# Reshaping a minibinder against a RelE/ParE family toxin

The starting design is a 94-residue minibinder that lays its first helix across a type II toxin-antitoxin system RelE/ParE family toxin from Pseudomonadota, with its third helix alongside. Every structure and binding effect here is a computed prediction, and nothing has been measured.

Target: MAISFRDPWLEEFYYSGARQRQIPIGVENTLRRKLQIVDASADEADLIEAPSNGFQWLDSELAGFCTIRVNRVYRLVFRMKDGQKTDLFFEEHRIRER

Starting binder: MSKLEKIVKINMKQFRFNASFYLYKRDRKNKKSKKSKKKNRRIMELVDRFLPAMAKEMIEEIKKGELSSREDVIEKSKKIRKALLEEVEKLLNQ

The two are predicted to dock like this:
């Protein structure tokens, strides 16, 4: 099981807890918990079991990526294969995009 | 406590969560049998000895100046994470 980040600032947040300008203050605790869940997951079934994750495989320009929700506004997006989570990034959720 | 020591503590909490979450998910797939729960408890007892020992070792290295940068502390923590999760997987499959 491994995790790699698209953005170095997100990796620094995860491993050091240092504040990052890109993360709203009220979102930091939730983001950390969701990162821990992604990091610890062995496959998509581990993410699907918790409905609050809202797990989905993405298509179109993000084909091959999946996502889980951080809150109503933000999500995590990453590739997942054989317990490897790669190209992970944090972004604002676009509710009308599927 | 120093900024580097705080990083060690953050990482050890995260790694404990990683191990616990992995075992919990496997236990649900195994229908929460008494045998599976006992095995998971023994594995977590080992995790709970291993992680504090690694934290203590890293903190001693920080105090001696042998680990002196954020980058070095994080890199060593990632190696500990990898070793931990590989050992948990191995013990679970015995």
């Amino acid at each position: 099981m491994a995790i790699s980040f698209r953005d170095p600032w997100l990796e620094e947040f995860y491993y050091s807890g240092a504040r990052q300008r890109q993360i709203p203050i009220g979102v930091e605790n939730t983001l950390r918990r969701k990162l821990q869940i992604v990091d610890a997951s062995a496959d998509e079934a581990d993410l699907i079991e918790a409905p609050s994750n809202g797990f989905q495989w993405l298509d179109s320009e993000l084909a091959g990526f999946c996502t889980i929700r951080v809150n109503r506004v933000y999500r995590l997006v990453f590739r997942m294969k054989d317990g490897q989570k790669t190209d992970l990034f944090f972004e604002e959720h676009r509710i009308r995009e599927r | 406590m120093s900024k580097l020591e705080k990083i060690v503590k953050i990482n050890m909490k995260q790694f404990r969560f990683n191990a616990s979450f992995y075992l919990y998910k496997r236990d649900r797939k195994n229908k929460k049998s008494k045998k599976s729960k006992k095995k998971n408890r023994r594995i977590m007892e080992l995790v709970d000895r291993f992680l504090p020992a690694m934290a203590k070792e890293m903190i001693e290295e920080i105090k001696k100046g042998e680990l002196s940068s954020r980058e070095d502390v994080i890199e060593k923590s990632k190696k500990i994470r990898k070793a931990l999760l590989e050992e948990v997987e191995k013990l679970l499959n015995q």

On the binder's helix 1, Asn11 and Gln14 hydrogen bond to the target's backbone, Phe17 and Phe21 cover a patch around target Ile37, and Lys25, Arg28 and Lys29 meet the target's acidic Asp43, Asp46 and Glu49. Helix 3 adds salt bridges, including one from Arg81 to target Asp39. All swaps are in the binder, and each mutant starts from the best design so far.

## Mutant 1

Q: Do asparagine 18 to valine and lysine 25 to histidine make a stronger binder?

A: Yes, far stronger by prediction, and both swaps carry forward. Val18 gives up a hydrogen bond to target Asp39 and nestles against that residue and Ala40. His25 trades a salt bridge with target Glu49 for a hydrogen bond. A nonpolar valine plausibly suits alanine's methyl group, though either swap could drive the gain.

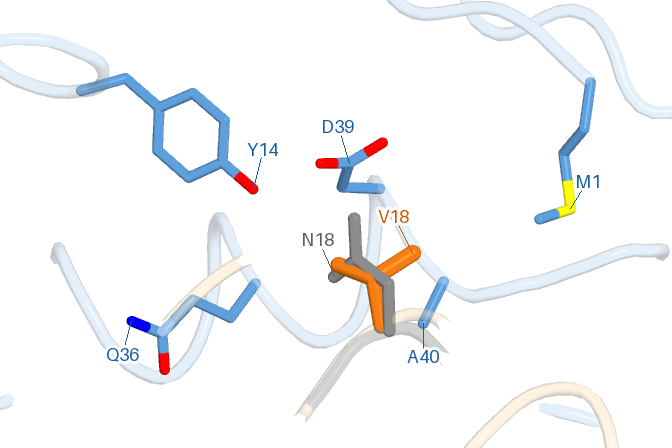
Asparagine 18 (gray) to valine (orange), near target Asp39 and Ala40 (blue). The close-ups each come from a single predicted structure, whose polar contacts are dashed; the text follows the consensus of the predictions, so the two can differ.

## Mutant 2

Q: Do glutamine 14 to arginine and arginine 81 to leucine sacrifice binding strength?

A: Yes, a great deal of predicted strength. Arg14 keeps the hydrogen bond to target Tyr14's backbone but brings a positive charge close to target Arg32. Leu81 loses the salt bridge to target Asp39. Adding a repulsion while removing an attraction is the likely problem.

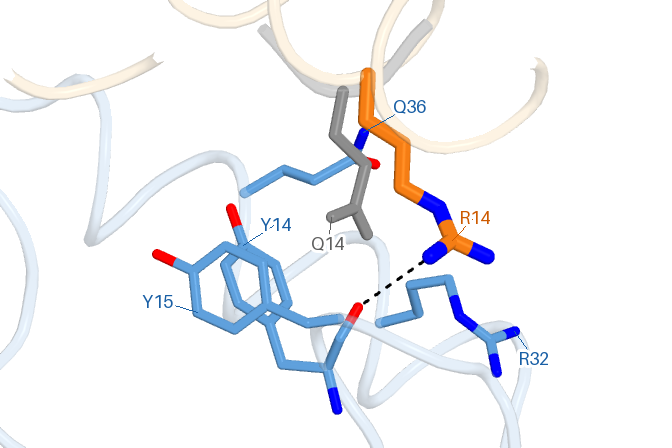
Glutamine 14 to arginine, near target Tyr14, Arg32 and Gln36.

## Mutant 3

Q: Which way does affinity move with valine 18 to isoleucine and arginine 81 to tyrosine?

A: Downward, in the model. Ile18 touches target Asp39 and Ala40 just as valine does. Tyr81 still reaches target Asp39, but its neutral hydrogen bond may be a poor substitute for arginine's charge pairing.

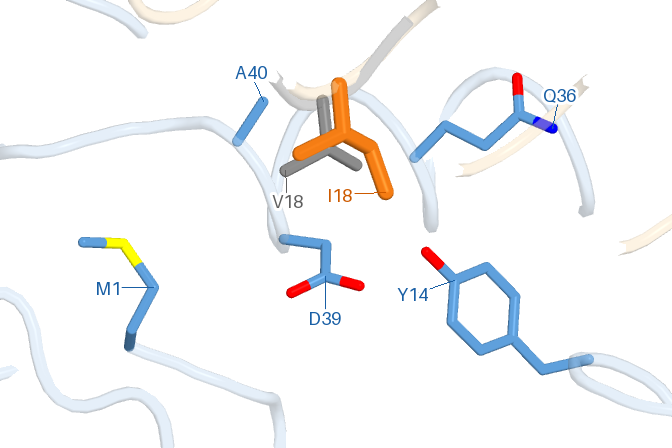
Valine 18 to isoleucine, near target Asp39 and Ala40.

## Mutant 4

Q: Up, down, or flat: binding after glutamine 14 to leucine and arginine 81 to valine?

A: Predicted binding goes sharply down. This mutant cannot be placed reliably on the target, so its contacts are unknown. Neither nonpolar side chain could reproduce Gln14's hydrogen bonds to target Tyr14, Arg32 and Gln36, or Arg81's bridge to target Asp39, which may explain the fall.

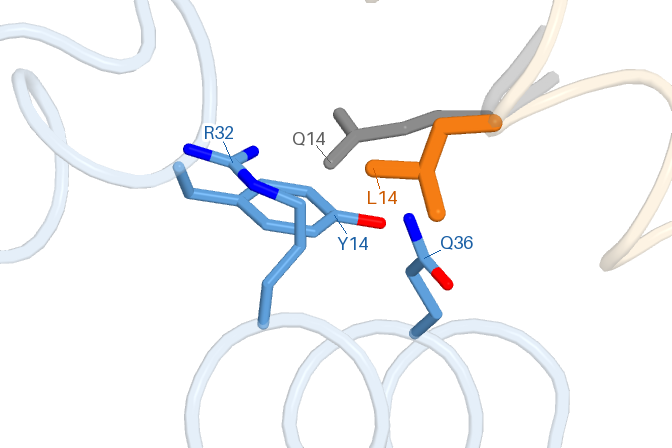
Glutamine 14 to leucine, overlaid on the earlier design's pose, near target Tyr14, Arg32 and Gln36.

## Mutant 5

Q: How do asparagine 11 to glutamine and arginine 81 to aspartate change binding?

A: They erode predicted binding. The longer Gln11 hydrogen bonds to the target backbone at Tyr14 as well as Tyr15, and Asp81 also bonds to target Tyr15. However, Asp81 puts a negative charge beside target Asp39, and turning that attraction into repulsion probably outweighs the new bonds.

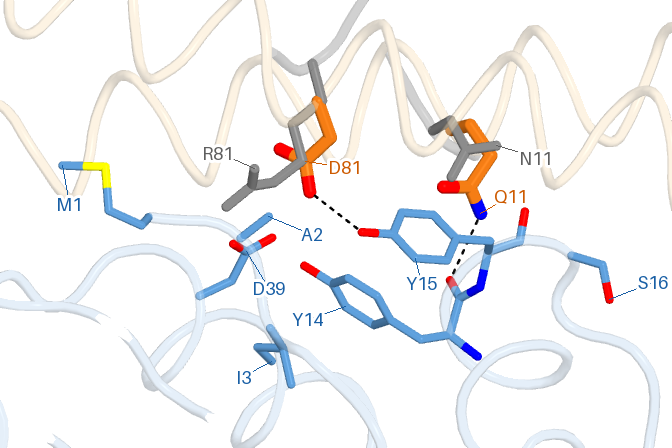
Arginine 81 to aspartate and asparagine 11 to glutamine, near target Tyr14, Tyr15 and Asp39.

## Mutant 6

Q: Is binding worse or better with asparagine 11 to aspartate and phenylalanine 21 to tryptophan?

A: Much worse, as computed. Asp11 loses the backbone hydrogen bond to target Tyr15, perhaps because aspartate lacks asparagine's donor group. The bulkier Trp21 still covers target Ile37 and Ala40, but the binder's Phe15, Phe17 and Tyr22 lose contacts, suggesting a disturbed fit.

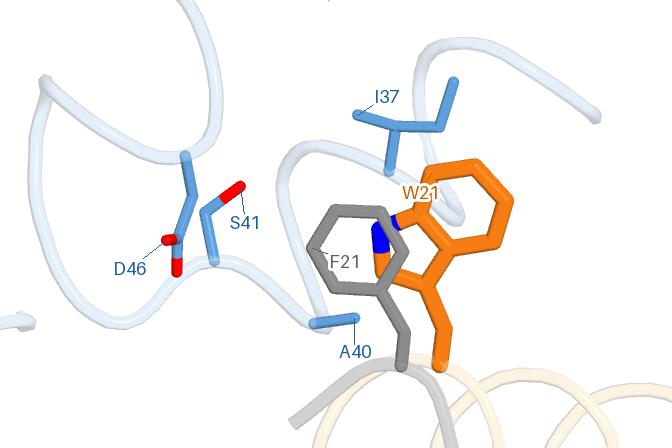
Phenylalanine 21 to tryptophan, near target Ile37 and Ala40.

## Mutant 7

Q: Is the mutant with glutamine 14 to glutamate and phenylalanine 17 to leucine a stronger binder?

A: No, it is predicted to be weaker. Glu14 gains a salt bridge to target Arg32 but drops the backbone bond to target Tyr14. The smaller Leu17 leaves target Ile37 and only grazes Gln36. The new charge pair apparently cannot cover those losses.

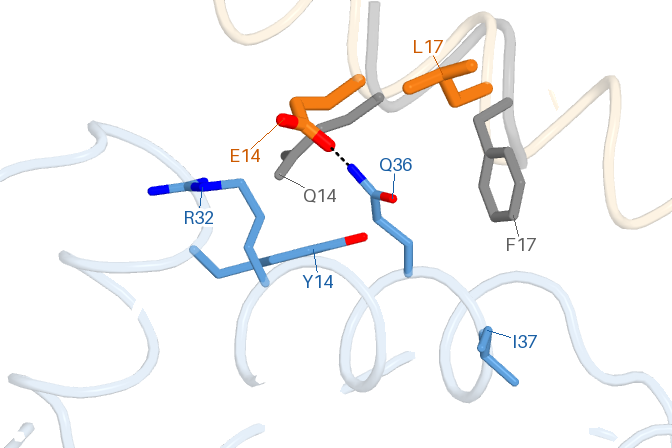
Glutamine 14 to glutamate and phenylalanine 17 to leucine, near target Tyr14, Arg32, Gln36 and Ile37.

## Mutant 8

Q: Do isoleucine 7 to leucine and phenylalanine 17 to methionine cost binding strength?

A: No, modelled strength is roughly preserved, though neither swap is kept. Leu7 rests on target Ser16 as isoleucine does. Met17 just brushes target Gln36, and both it and binder Phe21 lose target Ile37. The contacts don't explain why this costs so little.

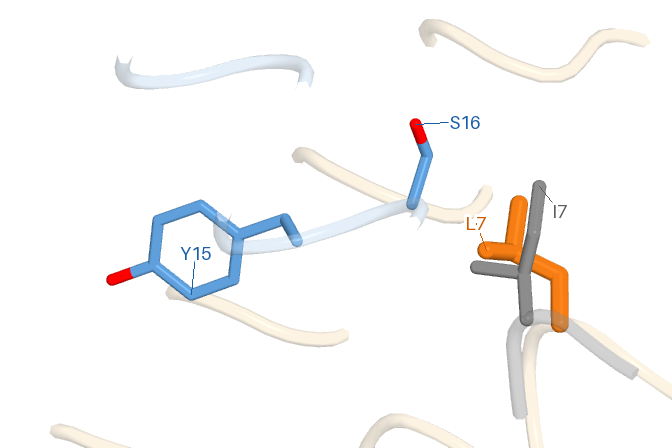
Isoleucine 7 to leucine, near target Tyr15 and Ser16.

## Mutant 9

Q: Where does affinity move with lysine 9 to histidine, isoleucine 10 to leucine, glutamine 14 to histidine and lysine 35 to alanine?

A: Upward, by prediction, making this the best design so far. Leu10 settles onto target Ser16, which isoleucine only skims. His14 keeps the hydrogen bonds to target Tyr14's backbone and Gln36, and lies against target Arg32 instead of bonding to it. Binder positions 9 and 35 make no lasting target contact before or after, so the other two swaps are likelier contributors, though none is tested alone.

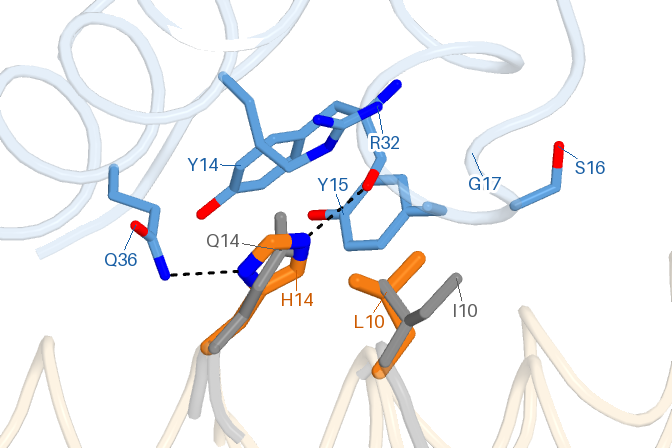
Glutamine 14 to histidine and isoleucine 10 to leucine, near target Tyr14, Ser16, Arg32 and Gln36.

## Mutant 10

Q: Up, down, or flat: binding after asparagine 11 to leucine, phenylalanine 15 to tyrosine, phenylalanine 17 to isoleucine and phenylalanine 21 to tyrosine?

A: Far down, in the model. Leu11 cannot hydrogen bond to target Tyr15's backbone. Ile17 loses target Ile37 and Ala40, while Tyr21 shifts off target Ala40, Ser41 and Asp46. Binder position 15 stays marginal. Lost bonding and poorer packing may both contribute.

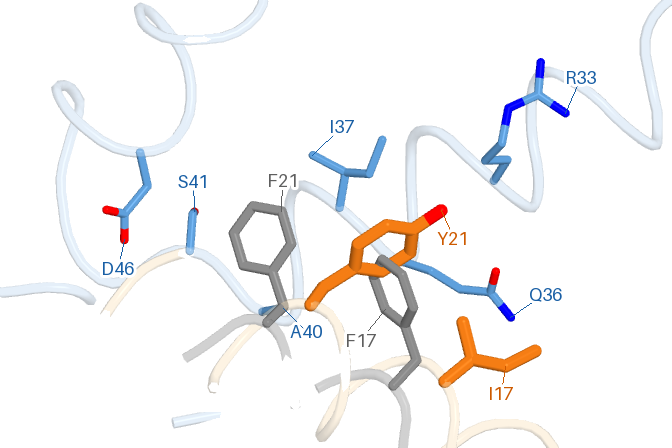
Phenylalanine 21 to tyrosine and phenylalanine 17 to isoleucine, near target Gln36, Ile37 and Ala40.

## Mutant 11

Q: Briefly, what do isoleucine 7 to threonine and lysine 78 to tyrosine do to binding?

A: They are expected to weaken it. Thr7 still meets target Ser16, though threonine offers less nonpolar surface. On helix 3, Tyr78 gives up lysine's salt bridge to target Glu11 and its contact with Tyr15, touching target Met1 instead. Leaving that aromatic ring may be part of the cost.

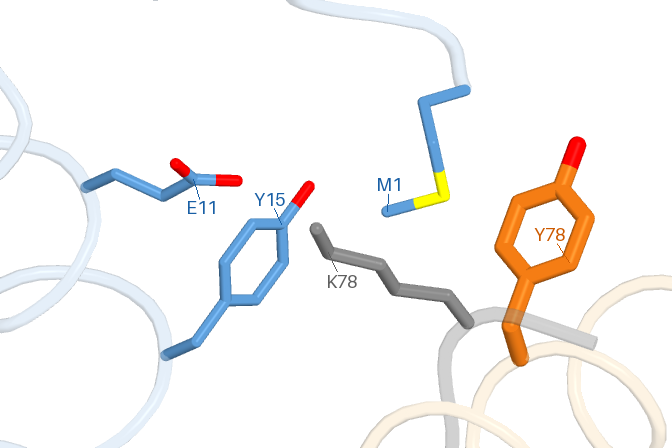
Lysine 78 to tyrosine, near target Met1, Glu11 and Tyr15.

## Mutant 12

Q: Is binding worse or better with valine 18 to isoleucine and arginine 28 to lysine?

A: Neither; the prediction is about the same, and the swaps are set aside. Ile18 keeps valine's contacts with target Asp39 and Ala40. Lys28 stays against target Glu49 and forms a salt bridge with it. Isoleucine seems tolerable here, which points toward the loss of binder Arg81 as the trouble in mutant 3.

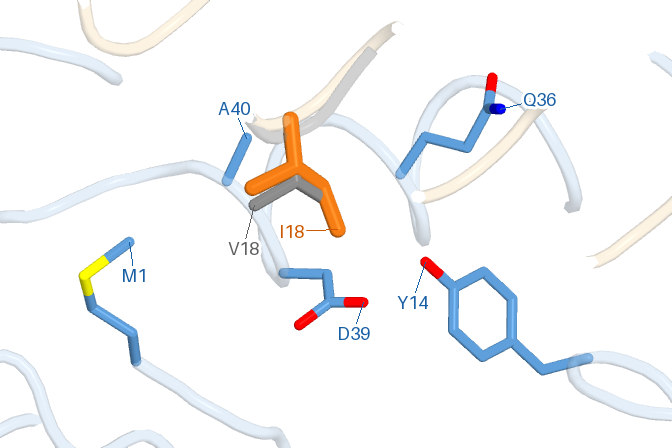
Valine 18 to isoleucine, near target Gln36, Asp39 and Ala40.

## Mutant 13

Q: Do valine 18 to asparagine and phenylalanine 21 to valine give a stronger binder?

A: No, a far weaker one by prediction. Asn18 loses contact with target Asp39. Where Phe21 spans target Ile37, Ala40, Ser41 and Asp46, Val21 reaches only the alanine. Valine is probably too small for this patch, although the restored asparagine may share the blame.

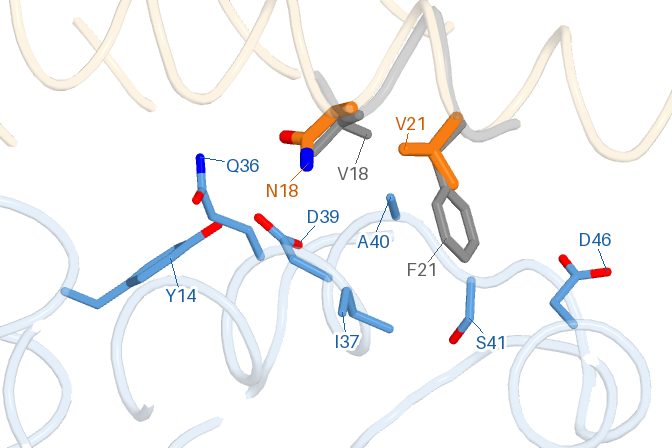
Valine 18 to asparagine and phenylalanine 21 to valine, near target Ile37, Asp39 and Ala40.

## Mutant 14

Q: Do leucine 10 to isoleucine and arginine 28 to methionine sacrifice binding strength?

A: Yes, computed strength falls. Ile10, branched closer to the backbone, hardly reaches target Ser16, and the binder's Phe17 and Phe21 lose some packing. Met28 still touches target Glu49 but offers that acidic region no positive charge. Either change could matter.

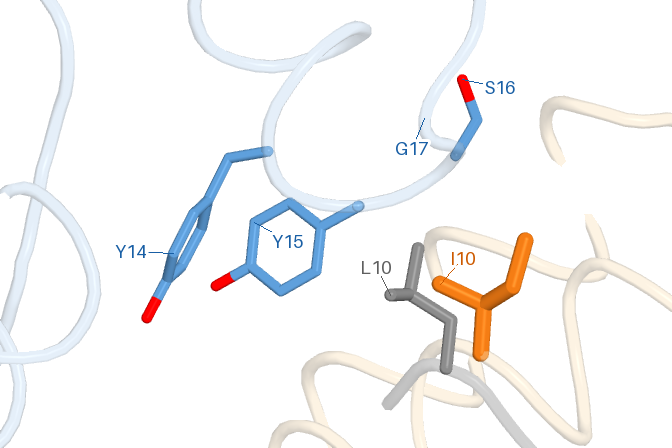
Leucine 10 to isoleucine, near target Ser16 and Gly17.

## Mutant 15

Q: Which way does affinity move with arginine 70 to histidine and leucine 85 to methionine?

A: Predicted affinity stays roughly put, and the best design so far is unchanged. His70 loses the salt bridge to target Glu12, and Met85 loosens the contact with target Met1. These helix 3 contacts appear dispensable.

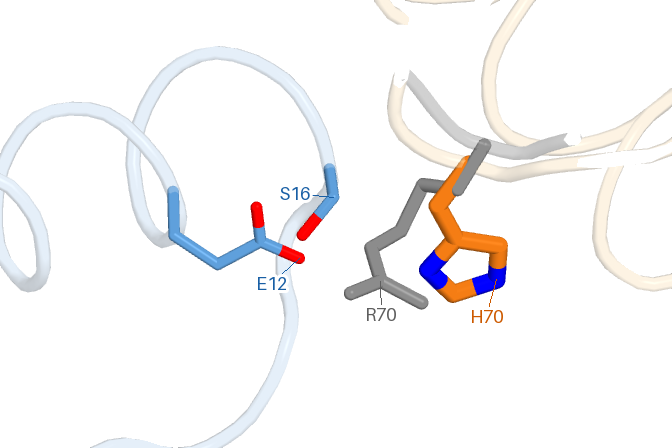
Arginine 70 to histidine, near target Glu12 and Ser16.

## Mutant 16

Q: Up, down, or flat: binding after arginine 26 to glutamine and glutamate 89 to methionine?

A: Essentially flat in the model, so neither swap is adopted. Gln26 gives up a salt bridge to target Asp46, while Met89 finds target Met1 from a position previously without a steady partner. The effects may cancel, or both may be small.

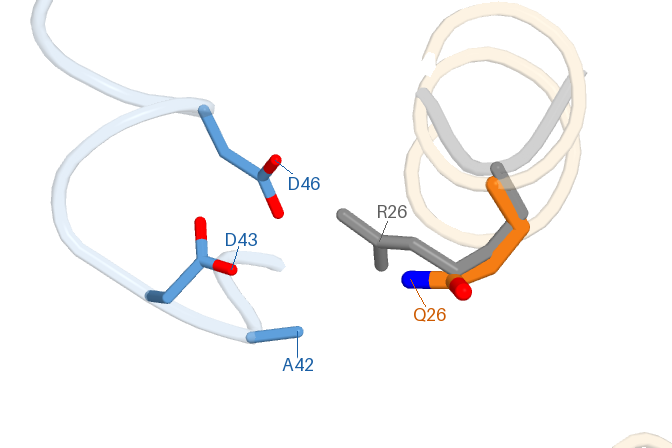
Arginine 26 to glutamine, near target Ala42, Asp43 and Asp46.

## Mutant 17

Q: In short, how do arginine 70 to alanine and lysine 78 to histidine change binding?

A: They boost predicted binding, and both join the best design so far. Ala70 leaves target Glu12, and His78 loses the salt bridge to target Glu11 while staying against Tyr15. Histidine's ring may suit that tyrosine, but with contacts lost and none gained, the improvement has no clear explanation.

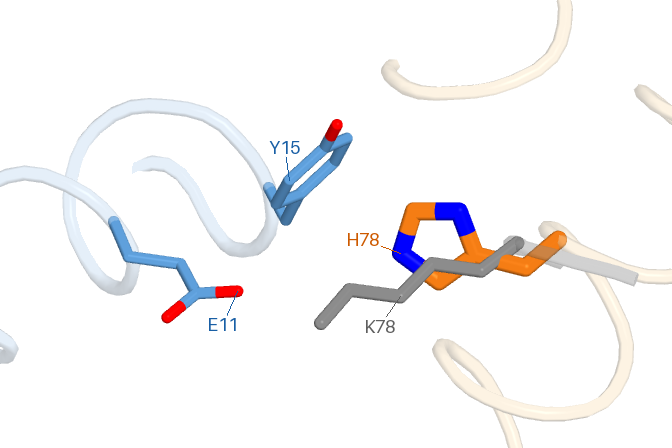
Lysine 78 to histidine, near target Glu11 and Tyr15.

## Mutant 18

Q: Is binding worse or better with valine 18 to methionine and arginine 81 to phenylalanine?

A: Far worse, by prediction. Met18 keeps valine's contacts with target Asp39 and Ala40. Phe81 has no stable hold on the target, losing both Ala2 and the Asp39 salt bridge. The missing charge is again a suspect, though methionine's extra length could also hurt.

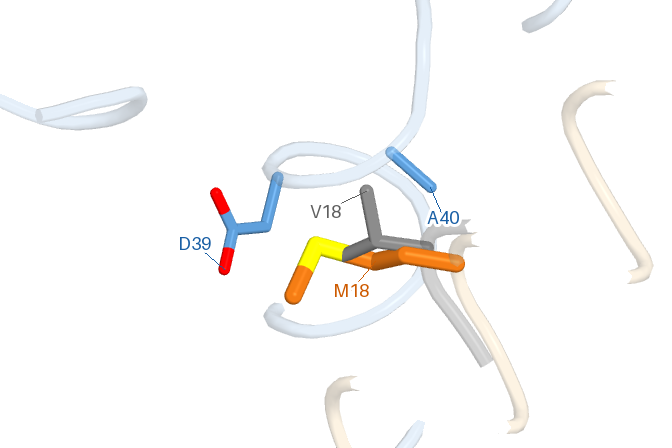
Valine 18 to methionine, near target Asp39 and Ala40.

## Mutant 19

Q: Do asparagine 11 to threonine and arginine 28 to phenylalanine make a stronger binder?

A: No, modelled binding is much weaker. Thr11 touches target Tyr15 without bonding to its backbone. Phe28 loses arginine's hold on the target: a backbone hydrogen bond at Ala45, a salt bridge with Asp46 and contact with Glu49. Helix 1 seems to lose a polar anchor toward each end.

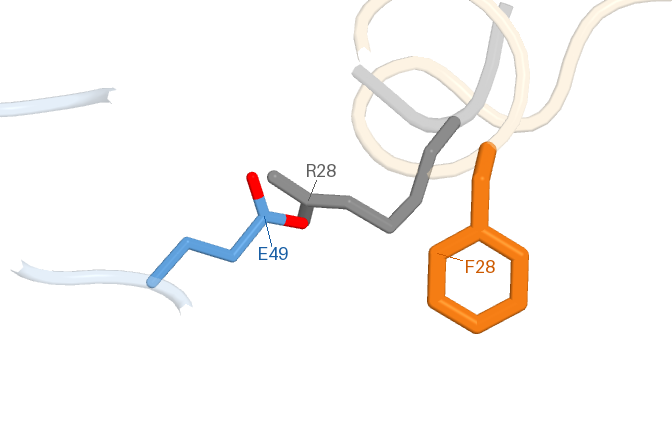
Arginine 28 to phenylalanine near target Glu49, with the earlier binder overlaid on the new pose.

## What this target wants from a binder

The best design overall is mutant 17, which also carries the swaps of mutants 1 and 9. Its interface is modelled with confidence, and it is predicted to bind far better than the start.

Final binder: MSKLEKIVHLNMKHFRFVASFYLYHRDRKNKKSKASKKKNRRIMELVDRFLPAMAKEMIEEIKKGELSSAEDVIEKSHKIRKALLEEVEKLLNQ

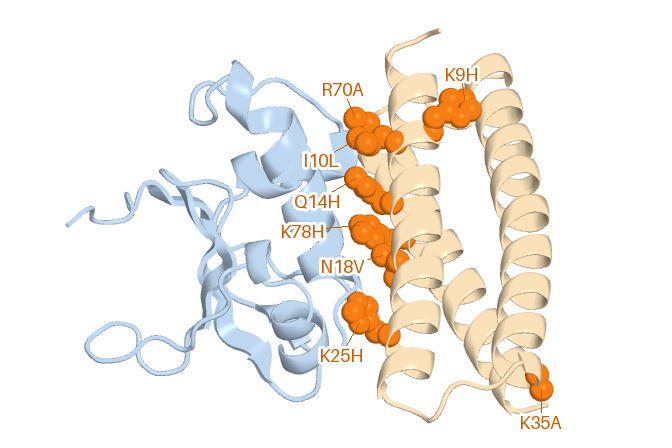
The final complex, with the target pale blue, the binder pale orange and side chains that differ from the start as orange spheres.

Because swaps always come in groups, preferences at single positions are inferences. The predictions favor a helix 1 with a nonpolar middle between polar anchors. At one end, binder Asn11 and His14 hydrogen bond to the target backbone at Tyr15 and Tyr14, while binder Leu10 rests on target Ser16. In the middle, binder Phe17, a compact Val18 and Phe21 cover the target around Ile37 and Ala40. Methionine at 17 and isoleucine at 18 appear tolerable. At the other end, binder His25 and positive side chains at 28 and 29 meet target Asp43, Asp46 and Glu49.

On helix 3, the predictions favor Arg81 paired with target Asp39, and binder Ile74 and His78 against target Tyr15. The salt bridges to target Glu11 and Glu12 look expendable, so a charge pair is not automatically worth keeping.

The predictions argue against placing like charges beside target Arg32 or Asp39, giving up the backbone hydrogen bonds, or removing the charge at binder position 28. Every mutant that replaces binder Asn11, Phe21 or Arg81 is predicted to bind less well.